Designing a minibinder against a serine/threonine protein kinase

The target is a non-specific serine/threonine protein kinase from jawed vertebrates, possibly a single domain of it: MVMADGPRHLQRGPVRVGFYDIEGTLGKGNFAVVKLARHRITKTEVAIKIIDKSQLDAVNLEKIYREVQIMKLLDHPHIIKLYQVMETKSMLYLVTEYAKNGEIFDYLANHGRLNESEARRKFWQILSAVDYCHGRKVVHRDLKAENLLLDNNMNIKIAGFLFLFLFLPQEKHFLFFPFFFFFKF

The starting design is a minibinder of 65 residues: DRERRLRAAADRLIRFMESTGEEPGYELTDVEIDPSEDPAIIGLRLRGKRTGSSISFQFRFRLED

The two are predicted to dock like this:
Amino acid sequence: MVMADGPRHLQRGPVRVGFYDIEGTLGKGNFAVVKLARHRITKTEVAIKIIDKSQLDAVNLEKIYREVQIMKLLDHPHIIKLYQVMETKSMLYLVTEYAKNGEIFDYLANHGRLNESEARRKFWQILSAVDYCHGRKVVHRDLKAENLLLDNNMNIKIAGFLFLFLFLPQEKHFLFFPFFFFFKF
Amino acid sequence: DRERRLRAAADRLIRFMESTGEEPGYELTDVEIDPSEDPAIIGLRLRGKRTGSSISFQFRFRLED
């Protein structure tokens, strides 16, 4: 999809990726930036993970492509949906579902602990998503608080790059709950 | 005293997991407490009744005083 016309002084106007206008930065990682974007026509908000392939060795690049192929196959209400992949020579753009309320870890840090009913519902949403993945022989090897996002309805959306195909019987997942939560049971 | 409180927290977590696991068809098969970590770690292993798949969770737990 279209990038700037090559090495030129960039203007301050909005940056576009395909049909999406970039509206801000949601996060930064080692070799990736996550941007908030909006579809020009439908006005749908999305997240776009922008990966600089030139910063990656062959092993890490292969892992990313594998994750993308796995994410294309997953369709579950509690797993972040991958909508579209766009690619240039140097950059990879992953257009995904936007979880407006961000990481559950940050939510709990700012708003305190969940009551038992809310915790049970969110844990059930996590188990439902994990069960779905296991039925497809997919394991999320990095299932932790940072990969648990919240949509605008406060429902869990699982994110992350580390999906592996494994044959049964052994899968392991890690979930970190905020401390105050345990005393409400 | 720390160990006693961690055990009580683990018991609460076990009851929570058993009721939730029963609903989606998971069975608790193992519990492990590692009090040497800070925050302490409580590990749970569940087995899917339908698939036989194992799922392990670790909870980091900090005692409040």

The target site has a helical part and a strand part. The helical part mixes hydrophobic residues, including Phe123, Trp124 and Leu127, with polar ones such as Glu116, Arg120, Asp131 and His134. The strand part, between His173 and Phe181, is rich in phenylalanine. Below, residues numbered above 100 belong to the target and all others to the binder.

All structures and binding effects described here are computed predictions, and none comes from an experiment. Each variant is made from the best design so far, initially the starting design, which has no reliably predicted position on the target and so no contacts to describe.

The first variant swaps two charged loop residues for methionine, Arg50Met and Glu64Met. It is predicted to bind more weakly and is dropped. Its placement is also uncertain, so contacts cannot explain the result.

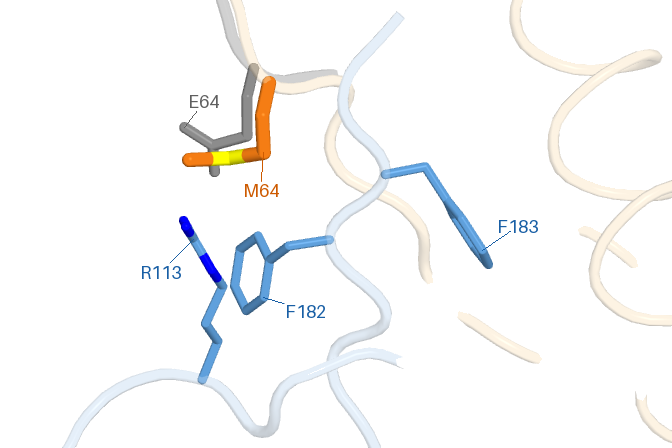
Glu64Met near target Arg113, Phe182 and Phe183, with the old binder laid onto the new pose; in the close-ups, old side chains are gray, new ones orange and target residues blue. In every panel, a dashed line is a polar contact in that particular model; the text goes by what most predictions agree on, which may be fewer bonds.

The second variant combines Arg12Glu in the helix, Phe57Ile and Phe59Ile in the third strand, and Glu64His in a loop. The modelled interface deteriorates. Reversing a charge or removing two aromatic rings could each matter, but their effects cannot be separated.

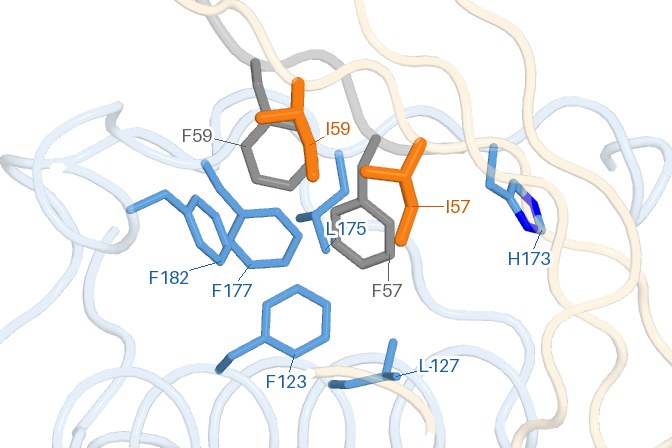
Phe57Ile and Phe59Ile, with target Phe123, Leu127, Leu175 and Phe177.

Next come Met17Tyr, Thr20Trp and Glu23Met in the helix, with Gln58Leu in the third strand. Predicted binding is weaker. This much added aromatic and hydrophobic surface still leaves the binder without a defined position.

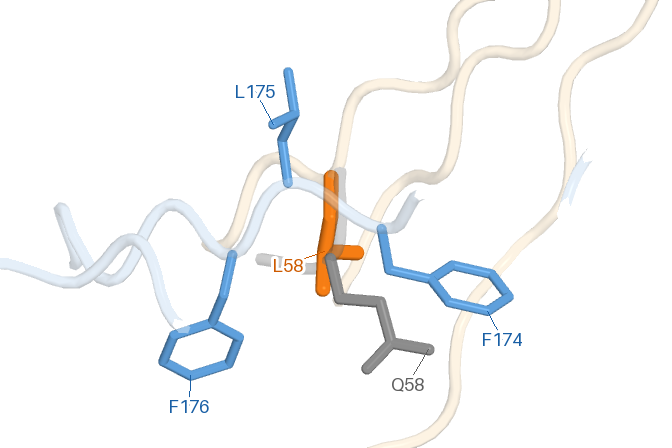
Gln58Leu beside target Phe174, Leu175 and Phe176.

The fourth variant carries Phe16Tyr in the helix, Ile55Asn and Phe61Ser in the third strand, and Glu64Trp in a loop. The modelled interface deteriorates. Making two hydrophobic strand residues polar may remove useful packing surface, though no dependable structure supports that inference.

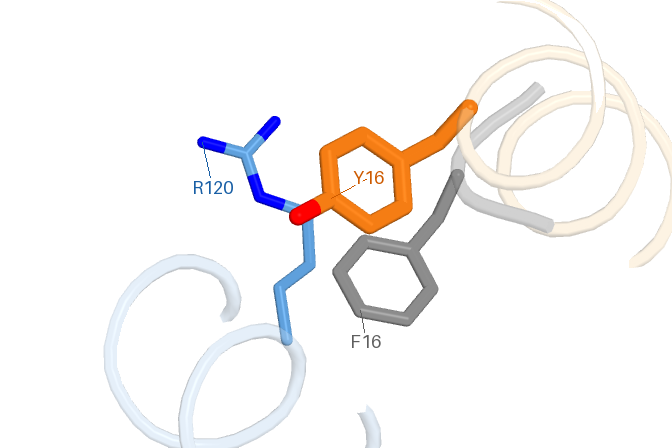
Phe16Tyr near target Arg120, with the old binder superimposed on the new pose.

The fifth variant pairs Phe16Tyr, which adds a hydroxyl to the ring, with Glu64Ala, which removes a loop charge. It is predicted to bind more weakly than the starting design, and either swap could be responsible.

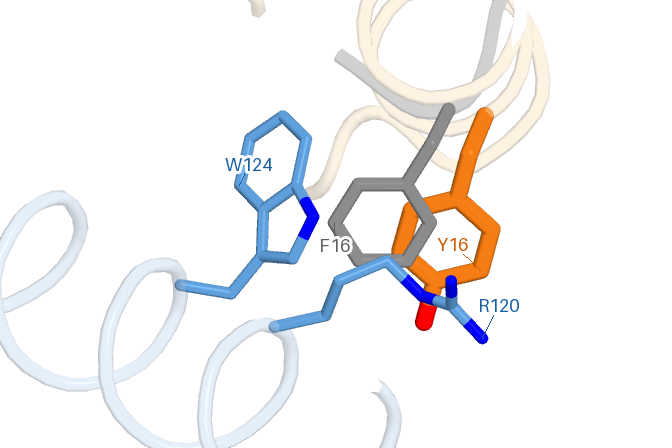
Phe16Tyr with target Arg120 and Trp124, the old binder overlaid on the new pose.

In the sixth variant, the helix receives Arg12Met, Ser19Leu and Thr20Glu, and the third strand Phe59Leu. The modelled interface deteriorates. The helix becomes more negative, but with its placement unresolved, no particular repulsion can be blamed.

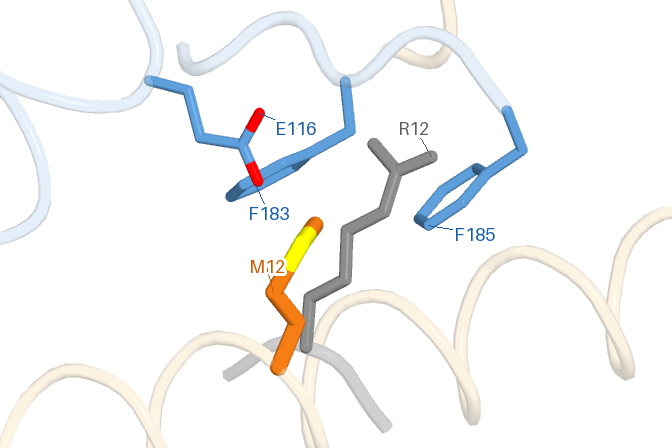
Arg12Met near target Glu116, Phe183 and Phe185, with the old binder laid onto the new pose.

The seventh variant brings together Arg12Leu and Thr20Trp in the helix, Arg45Glu in the second strand, and Glu64Tyr in a loop. Weaker binding is predicted, with no trustworthy contacts to say why.

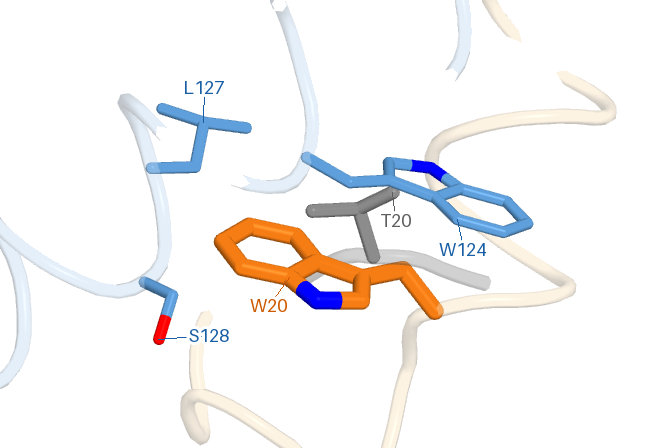
Thr20Trp near target Trp124, Leu127 and Ser128, the old binder overlaid on the new pose.

The eighth variant takes just Arg12Met and Phe59Leu from the sixth. The modelled interface deteriorates relative to the starting design. This pair, which removes a positive charge and a ring, is therefore unfavorable even without the swaps at positions 19 and 20.

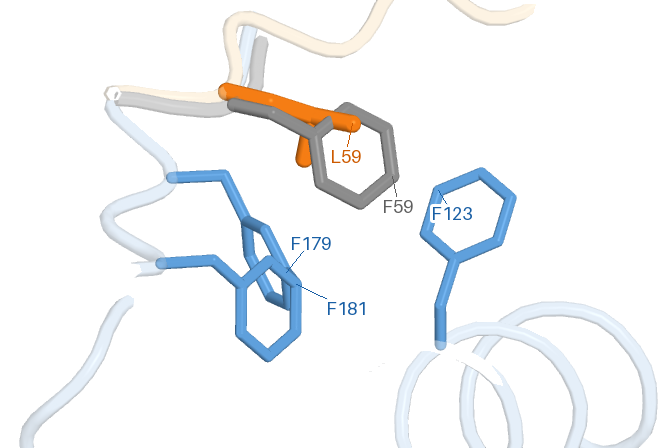
Phe59Leu with target Phe123, Phe179 and Phe181, the old binder superimposed on the new pose.

The ninth variant makes two phenylalanine positions more polar, through Phe16Glu in the helix and Phe57Tyr in the third strand. It is predicted to bind more weakly. Polar groups are costly to bury, which is a possible reason, although where these would lie is uncertain.

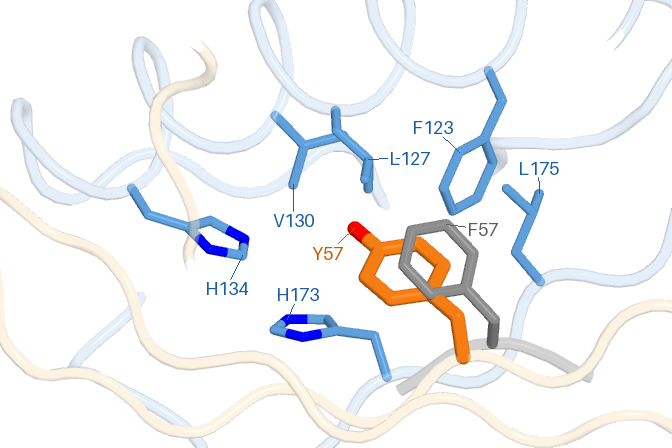
Phe57Tyr among target Phe123, Leu127, Val130, His134, His173 and Leu175.

The tenth variant has Arg12Asp in the helix, Leu46Ile in the second strand, Thr51Arg in a loop and Phe57Met in the third strand. The modelled interface deteriorates, and the complex is too poorly defined to suggest a cause.

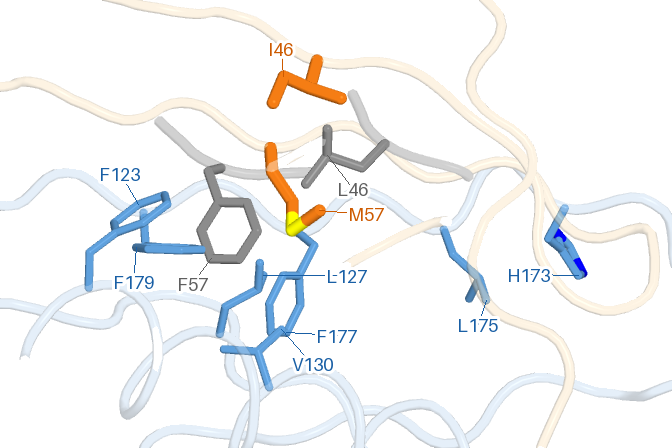
Phe57Met and Leu46Ile, with target Phe123, Leu127, Val130, Leu175 and Phe177.

The eleventh variant adds an aromatic side chain to the helix with Ser19Trp and takes one from the third strand with Phe59Ile. Predicted binding is about the same, and no clear placement emerges. The swaps may be neutral or may offset each other. The starting design remains the best design so far.

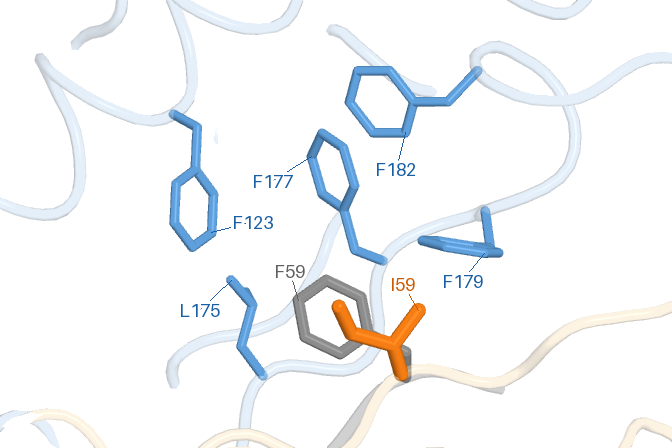
Phe59Ile near target Phe123, Leu175, Phe177, Phe179 and Phe182.

The twelfth variant introduces Tyr26Arg in the first strand and Arg50Asp in a loop. The modelled interface deteriorates. One swap trades a ring for a charge and the other reverses a charge, but there are no reliable contacts to tell their effects apart.

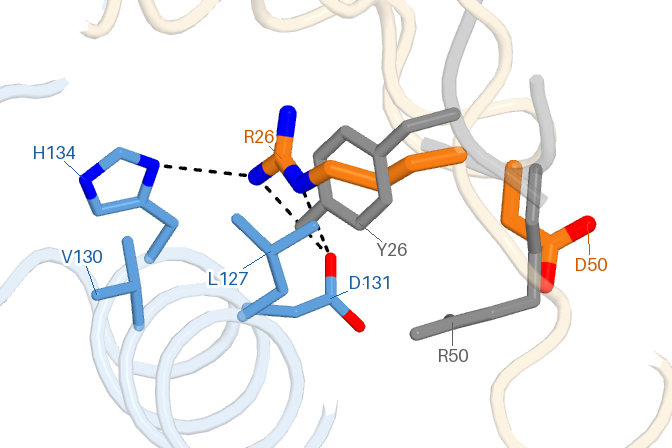
Tyr26Arg and Arg50Asp, with target Leu127, Val130, Asp131 and His134.

The thirteenth variant changes two helix residues, Thr20Val and Pro24Leu. It is predicted to bind far more tightly and becomes the best design so far. The binder now has a well-defined position. Val20 rests against the target's Arg120, Phe123 and Trp124, and Leu24 against Trp124, Leu127 and Ser128.

Valine has nearly the shape of threonine, with a methyl in place of the hydroxyl, so it is probably easier to bury beside aromatic rings. Leucine offers a longer hydrophobic side chain than proline and restores the backbone NH, which may steady the helix. Both explanations are plausible, and the credit belongs to the pair.

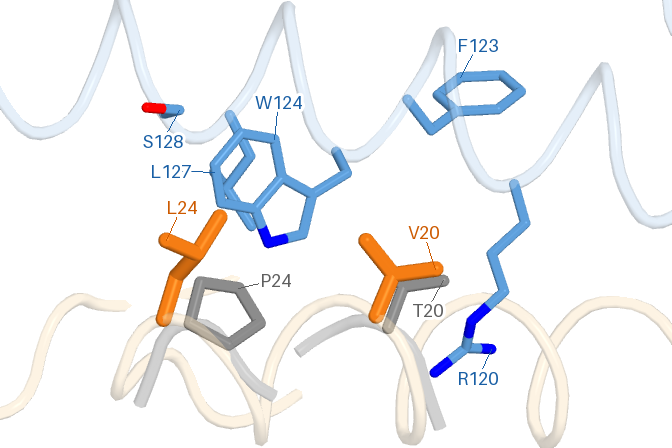
Thr20Val and Pro24Leu, with target Arg120, Phe123, Trp124, Leu127 and Ser128.

The fourteenth variant keeps that pair and adds Phe16Ile, Arg45Glu, Ser53Arg and Arg60Ala. Beforehand, Phe16 in the helix contacts the target's Glu116, Ala119, Arg120, Phe123 and Phe183, and Arg45 in the second strand lies near the similarly charged Lys172. In the third strand, Ser53 touches His134, while Arg60 lies against Phe176 and forms backbone hydrogen bonds with Phe177 and Phe179. The modelled interface improves, and all four swaps are carried forward.

Ile16 keeps only the contacts with Glu116 and Arg120, Glu45 has no consistent target partner, Arg53 still meets His134, and Ala60 just grazes Phe179 and Phe180. Elsewhere, Val20 gains contact with Leu127 and Tyr26 with His134, while Val20 and Phe57 lose Phe123. Relief of the repulsion from Lys172, along with a shift in packing, may explain the gain. No swap is isolated, however, and Arg45Glu also appears in the seventh variant, where predicted binding weakens.

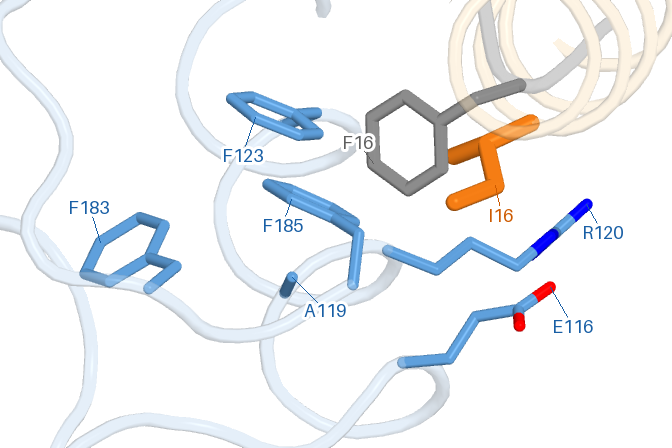
Phe16Ile among target Glu116, Ala119, Arg120, Phe123, Phe183 and Phe185.

The fifteenth variant applies Arg12Ala and Ser54Val to this design. Arg12 in the helix forms a salt bridge with the target's Glu116 and leans on Phe185, while Ser54 in the third strand lightly brushes His134 and His173. Predicted binding is weaker, so neither swap is kept.

Ala12 still touches Phe185 but cannot form the salt bridge, and Val54 makes only glancing contact with Lys172 and His173. Ile16 gains contact with Phe123 and Ile55 with His134, but Tyr26 loses its hydrogen bond and packing with His134, and Arg50 loses its salt bridge to Asp131. The lost polar interactions probably outweigh the new packing.

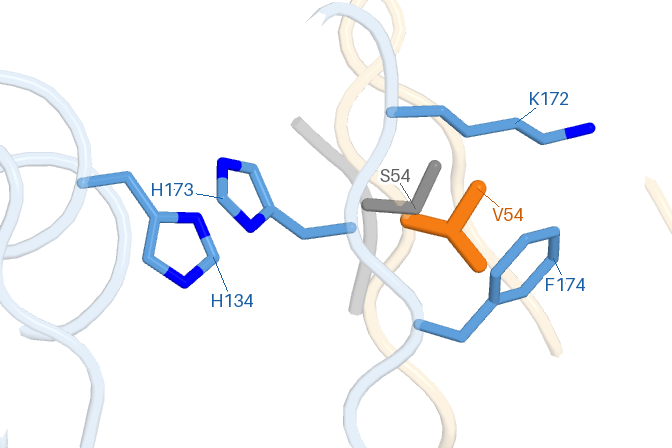
Ser54Val near target His134, Lys172, His173 and Phe174.

The best design overall is the fourteenth variant, with Phe16Ile, Thr20Val, Pro24Leu, Arg45Glu, Ser53Arg and Arg60Ala. Its interface is confidently modelled, and it is predicted to bind far more tightly than the starting design.

Its sequence is: DRERRLRAAADRLIRIMESVGEELGYELTDVEIDPSEDPAIIGLELRGKRTGRSISFQFAFRLED

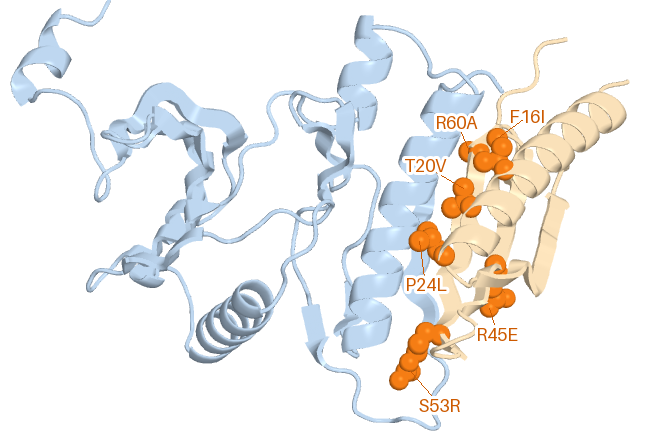
The whole final complex, with the target pale blue, the binder pale orange and the side chains that differ from the start as orange spheres.

Against this target, the predictions favor a binder helix with aliphatic side chains at positions 20 and 24, covering Trp124 and Leu127, supported by Ile16 against Glu116 and Arg120 and by Met17 against Phe123. Complementary polar groups surround this patch. Arg12 and Arg15 pair with Glu116, Glu23 with Arg120, and Arg50 with Asp131, while Tyr26 hydrogen bonds to Asp131 and His134. In the third strand, the backbones of Ser56 and Gln58 pair with the target's Leu175 and Phe177, and hydrophobic residues at 55, 57, 59 and 61 meet Val130, Ile126 and the nearby phenylalanines.

The predictions argue against replacing Arg12 or Phe57, stripping the polar partners from Asp131 and His134, or placing tryptophan or glutamate at position 20. These cautions are tentative, since all come from combined swaps, mostly in binders of uncertain placement. Overall, the predictions favor moderately sized hydrophobic residues over the target helix, with matching charges at the rim.